Researcher: A phenylalanine sits amid the strands of the site on our target, a bacterial DUF3224 domain-containing protein, facing a 94-residue helical minibinder.

The target is: MRHATGAFDVQITPRRLDGPAREETLGRFDLDKVYHGALEGTGKGQMLTAGSPEEGSAAYVALERFQGKLDGREGAFTLMHGGTMSPAGQTLQVTVVPGSGDGELAGISGTLEIRIEGRDHFYDLAYELPAKP

The starting binder is: PSIVERKLIRLERILRHLLEYLWPYVADGPKMSAETLKEFEEQFKWGKEEVEKYRKDNSSEMSEDQIKRAEKMESELRKVFKVLEKERKRLEAQ

Predicted starting complex, target first:
Amino acid sequence: MRHATGAFDVQITPRRLDGPAREETLGRFDLDKVYHGALEGTGKGQMLTAGSPEEGSAAYVALERFQGKLDGREGAFTLMHGGTMSPAGQTLQVTVVPGSGDGELAGISGTLEIRIEGRDHFYDLAYELPAKP
Amino acid sequence: PSIVERKLIRLERILRHLLEYLWPYVADGPKMSAETLKEFEEQFKWGKEEVEKYRKDNSSEMSEDQIKRAEKMESELRKVFKVLEKERKRLEAQ
Repeated sequence: MRHATGAFDVQITPRRLDGPAREETLGRFDLDKVYHGALEGTGKGQMLTAGSPEEGSAAYVALERFQGKLDGREGAFTLMHGGTMSPAGQTLQVTVVPGSGDGELAGISGTLEIRIEGRDHFYDLAYELPAKP
Repeated sequence: PSIVERKLIRLERILRHLLEYLWPYVADGPKMSAETLKEFEEQFKWGKEEVEKYRKDNSSEMSEDQIKRAEKMESELRKVFKVLEKERKRLEAQ
């Protein structure tokens, strides 16, 4: 088990739905990140949201593709996000999608923790790579 | 439901929809582009004006419940504008 740590910059951009109803309860955003530290590169993806903290519950899901270097290894992989917020509690899971790694990151597995301090976003990716012969 | 009630429900739904897009930014979260901020400013300004117009046009017909719901929307809008002002300062400070 290896740990890759650092910070990231994140921007989300609302996506408008050109559908039959503007009364849909889901929010949609483009997600753009720049990773610094043990991860060096970009994350790009999409996020769906439901509810709000003022309504007593909120949730989001996202898929994000990282592309760049991890501890000097060049490649890409996909992260899956799932989170909830309610007065009863909060959950957040960020996981490497199995089989999504390519390049020198082929076979990567792991989980990513996010810590927010003020305006700063920090990550800790706990990951494994297949053993080299 | 009455015409006054139907208009109020519509305004409540529009405001809730806008708030559902805004809340991911509120807790010092993801950055908002200048274009996105401008869009929020325009949409919430329109919303504020519509709530004010609704109260002006319907004040003599509104129930106590309807008045409180309109006041709640106005209070939420004041909080939103504080958030948007904070974000504008961040963008201008670069």

Modeller: Every structure and binding change here is predicted computationally, with no measurement to confirm it.

Researcher: If the starting binder acquires G29T, which way does binding move?

Modeller: Downward, most likely. This loop glycine only grazes target H121. The threonine cannot be placed reliably, so contacts leave the drop unexplained.

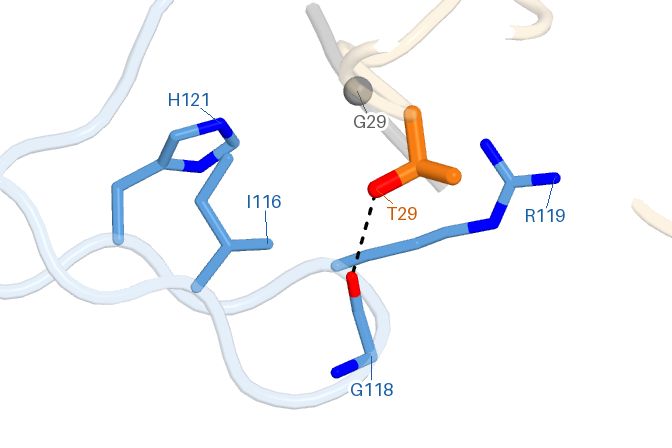
G29T is shown near target I116 and H121, with the old residue gray, the new one orange and target residues blue. In every panel, a dashed line is a polar contact in that particular model; the text follows the consensus of the predictions, so the two can differ.

Researcher: Should E20L be avoided?

Modeller: No, it boosts predicted binding and becomes the incumbent, the design we build on. The glutamate, on helix 1, sits near the like charge of target E55. Leucine packs against target L26, A50, G51 and P53, with a backbone hydrogen bond to T49, while binder K72 gains a salt bridge to target E55. Less repulsion and better packing probably both help.

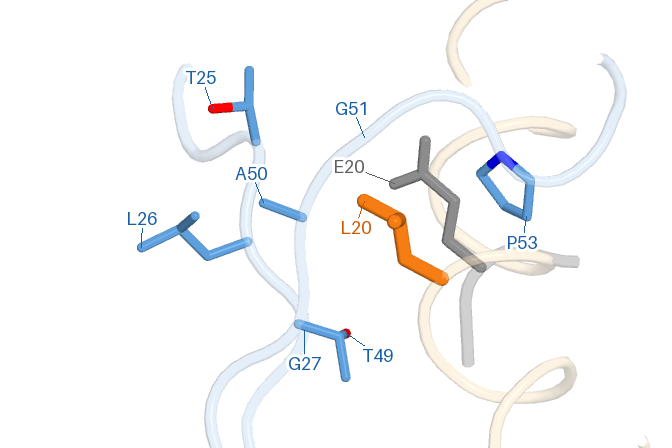
E20L is shown with target L26, T49, A50, G51 and P53.

Researcher: Claim: the Y21Q candidate binds better than the incumbent. Agree or disagree?

Modeller: Disagree; it is predicted to bind worse. This helix 1 tyrosine lies against target P14, R16, L17, G27, R28 and F29, hydrogen bonding to the backbone of R16 and R28. Glutamine keeps only the R28 bond, suggesting that the ring's packing matters.

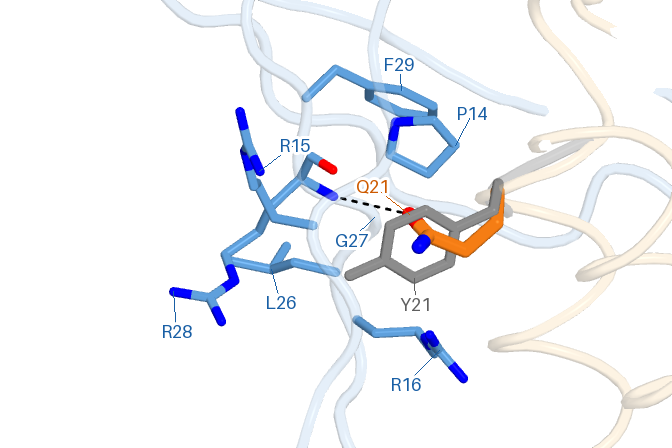
Y21Q is shown with target P14, R16, R28 and F29.

Researcher: Assume Y21W is introduced. Is binding predicted to drop?

Modeller: Yes, it is. Of the tyrosine's contacts, tryptophan retains only target L17. Being aromatic seems insufficient without tyrosine's shape and hydroxyl.

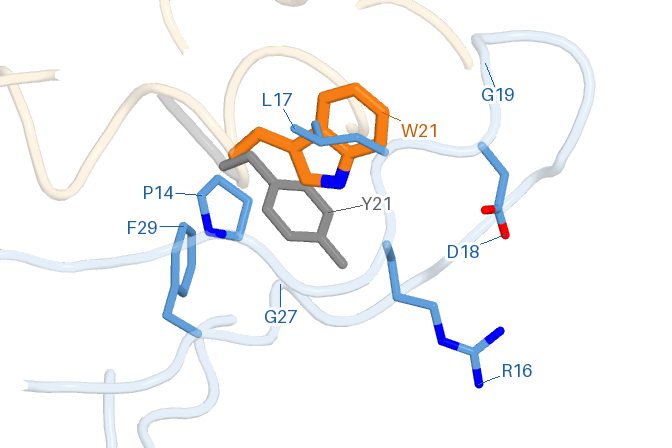
Y21W is shown with target P14, L17 and F29.

Researcher: Suppose the incumbent acquires E39L. Where does binding go?

Modeller: Sharply upward, by prediction, and the mutation is kept. Both side chains reach from helix 2 to target L17, but leucine is presumably a better partner for that nonpolar residue. Binder H17 also gains a hydrogen bond to the backbone of target L26.

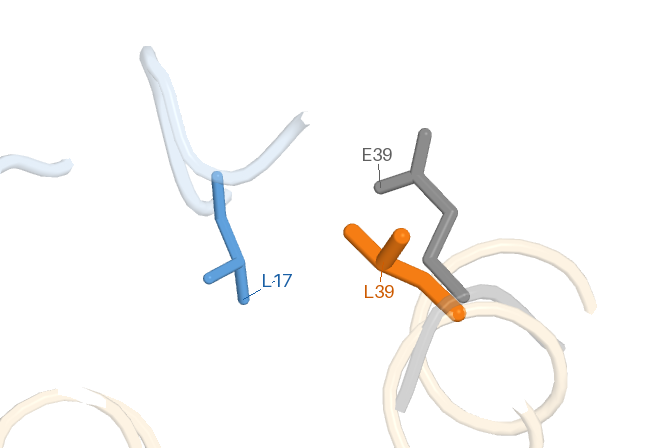
E39L is shown beside target L17.

Researcher: Should we avoid W46Y?

Modeller: Not necessarily; it is predicted to be neutral, so the incumbent stays. On helix 2, tryptophan brushes target A21, whereas tyrosine rests against target R22, to no evident advantage.

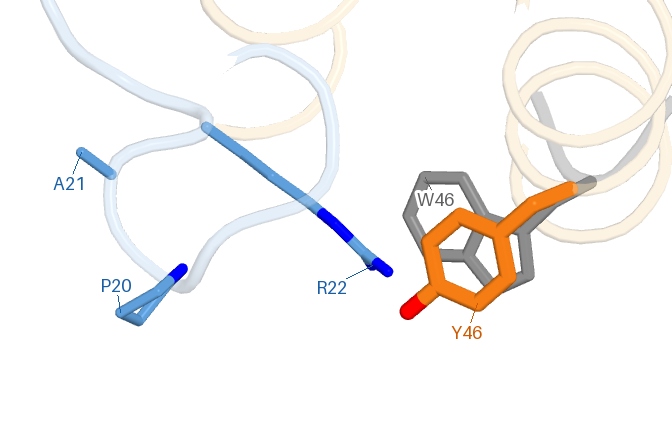
W46Y is shown with target P20, A21 and R22.

Researcher: Claim: R16S improves on the incumbent. Do you agree?

Modeller: I disagree; modelled binding is about equal, and arginine stays. From helix 1, it contacts target S52 and forms a salt bridge with target E54. Serine hydrogen bonds to E54 instead, which may compensate.

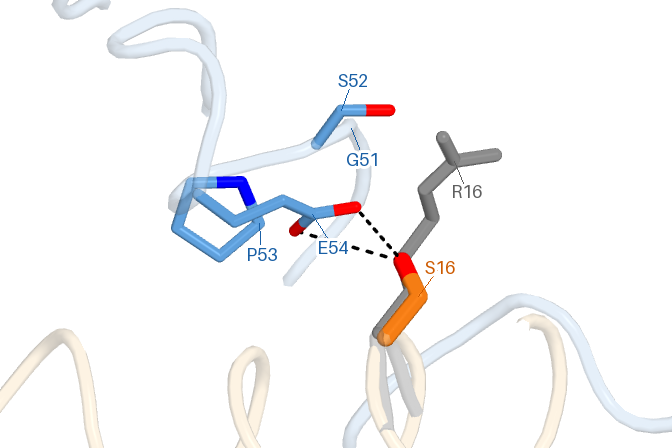
R16S is shown with target S52 and E54.

Researcher: Assume we introduce T36Y. Is binding predicted to fall?

Modeller: Yes, steeply. The helix 2 threonine sits against target P14, and tyrosine touches target T13 as well. Added contact alone doesn't explain a loss, but the ring may be too bulky here.

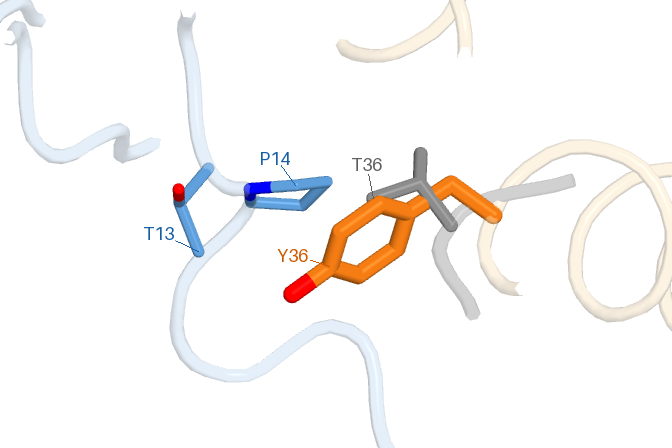
T36Y is shown with target T13 and P14.

Researcher: If the incumbent gains L19R, which direction does binding take?

Modeller: Downward, the prediction says. The helix 1 leucine lies against target P53 and E54. Arginine keeps P53 and forms a salt bridge with E54, but binder R13 loses its bridge to target E23, and binder H17 changes hydrogen-bond partners. The new charge pair apparently doesn't repay the disturbance.

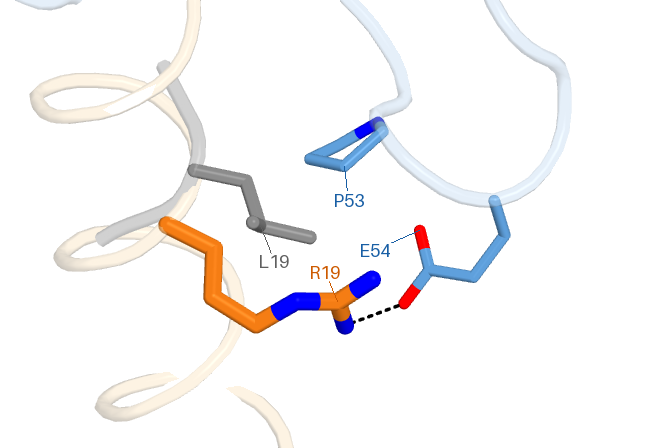
L19R is shown with target P53 and E54.

Researcher: Is L18A one to avoid?

Modeller: Yes, predicted binding drops heavily. This helix 1 leucine only skims target L17, and alanine makes no lasting contact. Binder L39 also loses its hold on L17, so binder L18 may brace the packing around it.

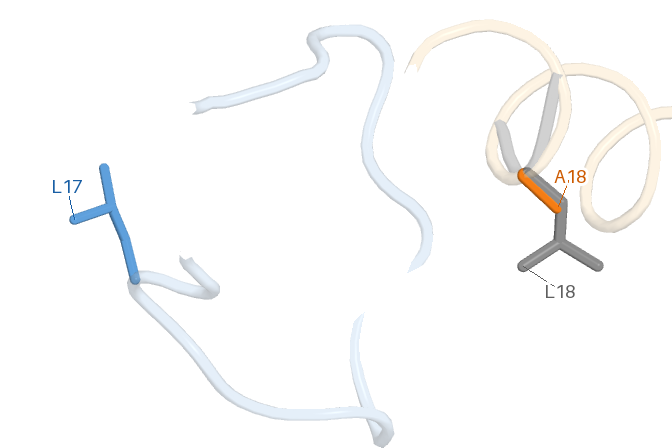
L18A is shown near target L17.

Researcher: Claim: the E87K candidate beats the incumbent. Agree or disagree?

Modeller: Disagree; computed binding is weaker. The helix 3 glutamate forms a salt bridge with target R119. Lysine has no stable target contact, plausibly because its charge matches the arginine's.

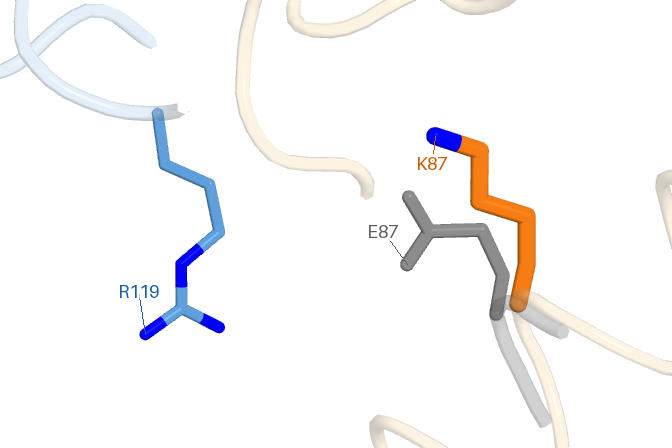
E87K is shown near target R119.

Researcher: Assume L20Y goes in. Is binding expected to drop?

Modeller: Yes, by a lot. Compared with leucine, tyrosine picks up target T25 but gives up packing against target T49 and P53. Binder R16 also switches its salt bridge from target E54 to E55. The larger ring probably disrupts a close fit.

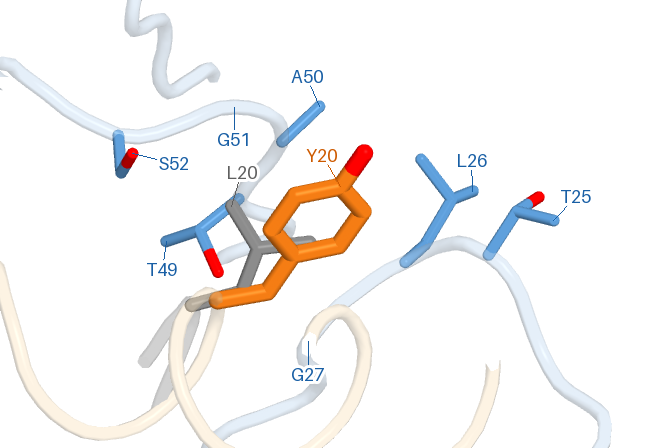
L20Y is shown with target T25, L26, T49 and G51.

Researcher: Hypothetically, which way does L19K move binding?

Modeller: Down, in the prediction. Lysine forms a salt bridge with target E54 but loses leucine's packing against P53 and E54, and binder R16 loses its own bridge to E54. As with arginine, added charge seems a poor trade for leucine's fit.

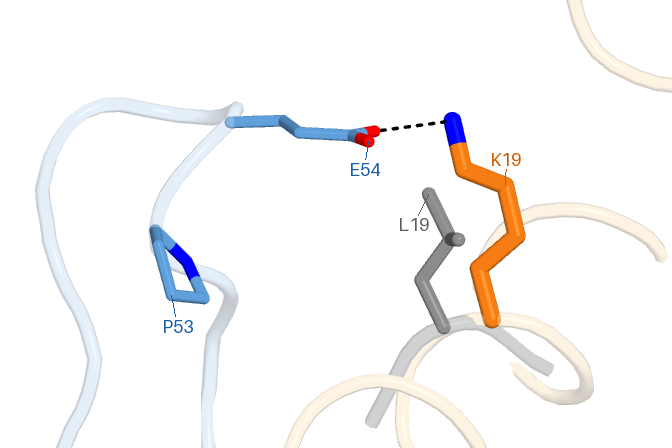
L19K is shown with target P53 and E54.

Researcher: Should Y21Q be avoided now that the incumbent carries L39?

Modeller: Yes, modelled binding falls sharply. Glutamine keeps the tyrosine's current hydrogen bonds to the backbone of target R15 and R28, but packs only against target F29. Those bonds apparently cannot make up for the missing ring.

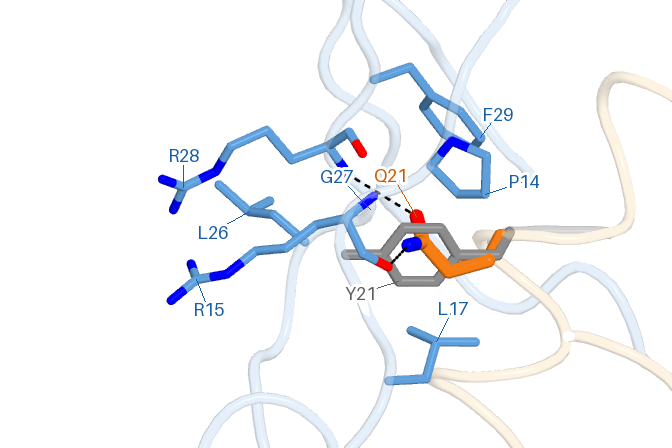
Y21Q is shown with target P14, R15, R28 and F29.

Researcher: Claim: P30I makes a better binder than the incumbent. Agree?

Modeller: Agreed, it is predicted to bind better and is carried forward. The loop proline touches target I12, while isoleucine reaches both V10 and I12, probably covering more of that strand's nonpolar surface.

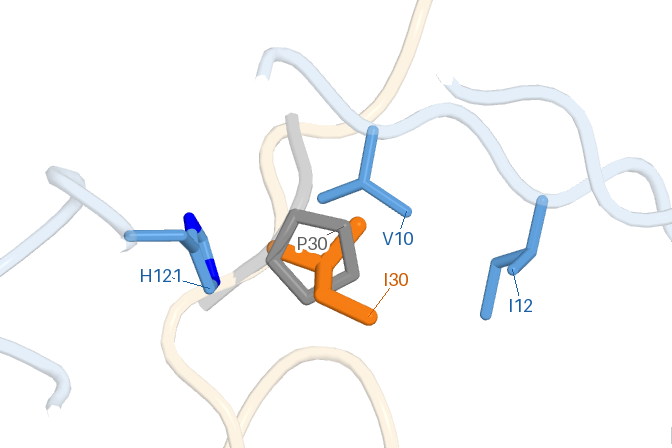
P30I is shown with target V10, I12 and H121.

Researcher: Assume T36W is introduced. Does predicted binding drop?

Modeller: Yes, severely. Tryptophan adds target T13 to threonine's contact with P14, while helix 1 loses packing against target A21, G51 and E54. As with tyrosine, I infer that bulk here unseats the binder.

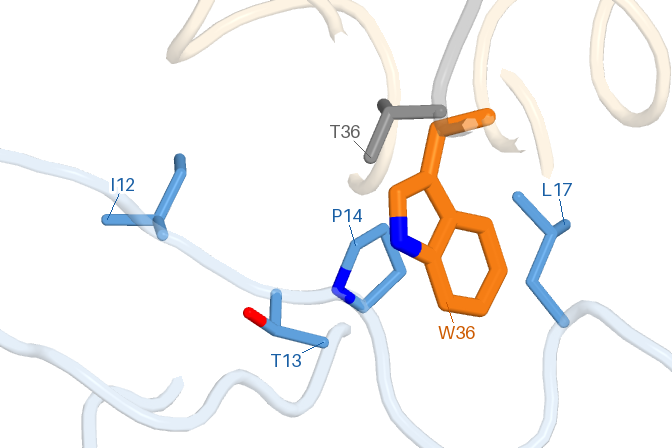
T36W is shown with target I12, T13, P14 and L17.

Researcher: If the incumbent acquires D28F, where does binding move?

Modeller: Upward, by prediction, making this candidate the incumbent. At the end of helix 1, phenylalanine preserves the aspartate's contact with target I116 and backbone hydrogen bond to target H121, and adds packing against target Y60. A ring likely suits these largely nonpolar neighbours better than a charge.

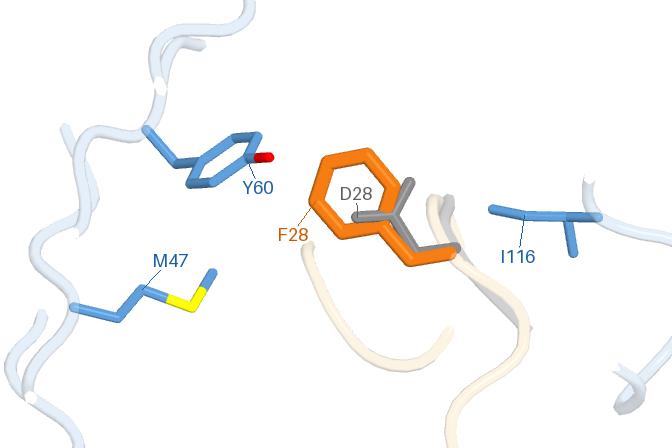
D28F is shown with target M47, Y60 and I116.

Researcher: Which design ranks best overall?

Modeller: The one combining E20L, D28F, P30I and E39L. It is predicted to bind far better than the start, with a confidently modelled interface.

Its sequence is: PSIVERKLIRLERILRHLLLYLWPYVAFGIKMSAETLKLFEEQFKWGKEEVEKYRKDNSSEMSEDQIKRAEKMESELRKVFKVLEKERKRLEAQ

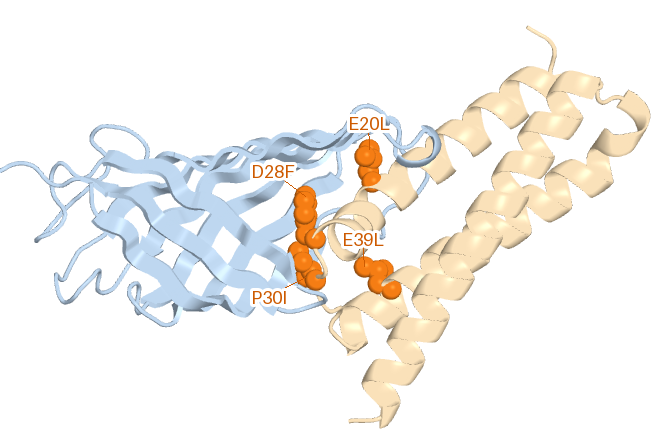
The final complex is shown with the target pale blue, the binder pale orange and side chains that differ from the start as orange spheres.

Researcher: So what does this target want from a binder?

Modeller: The predictions favor well-fitted nonpolar side chains, with helix 1 carrying most of the interface. That means leucine at binder position 20 against target L26 and P53, tyrosine at 21 for both packing and hydrogen bonds, and phenylalanine at 28 against target Y60. Binder W23, P24 and Y25 also pack extensively, though no mutation tests them.

Beyond that helix, they favor isoleucine at 30 over target V10 and I12, leucine at 39 against target L17, and glutamate at 87 opposite target R119. Binder positions 16 and 46 tolerate the substitutions tried.

They argue against threonine at binder position 29, large rings at 20 or 36, positive charge at 19 or 87, glutamine or tryptophan at 21, and trimming L18 to alanine, however little of the target it touches.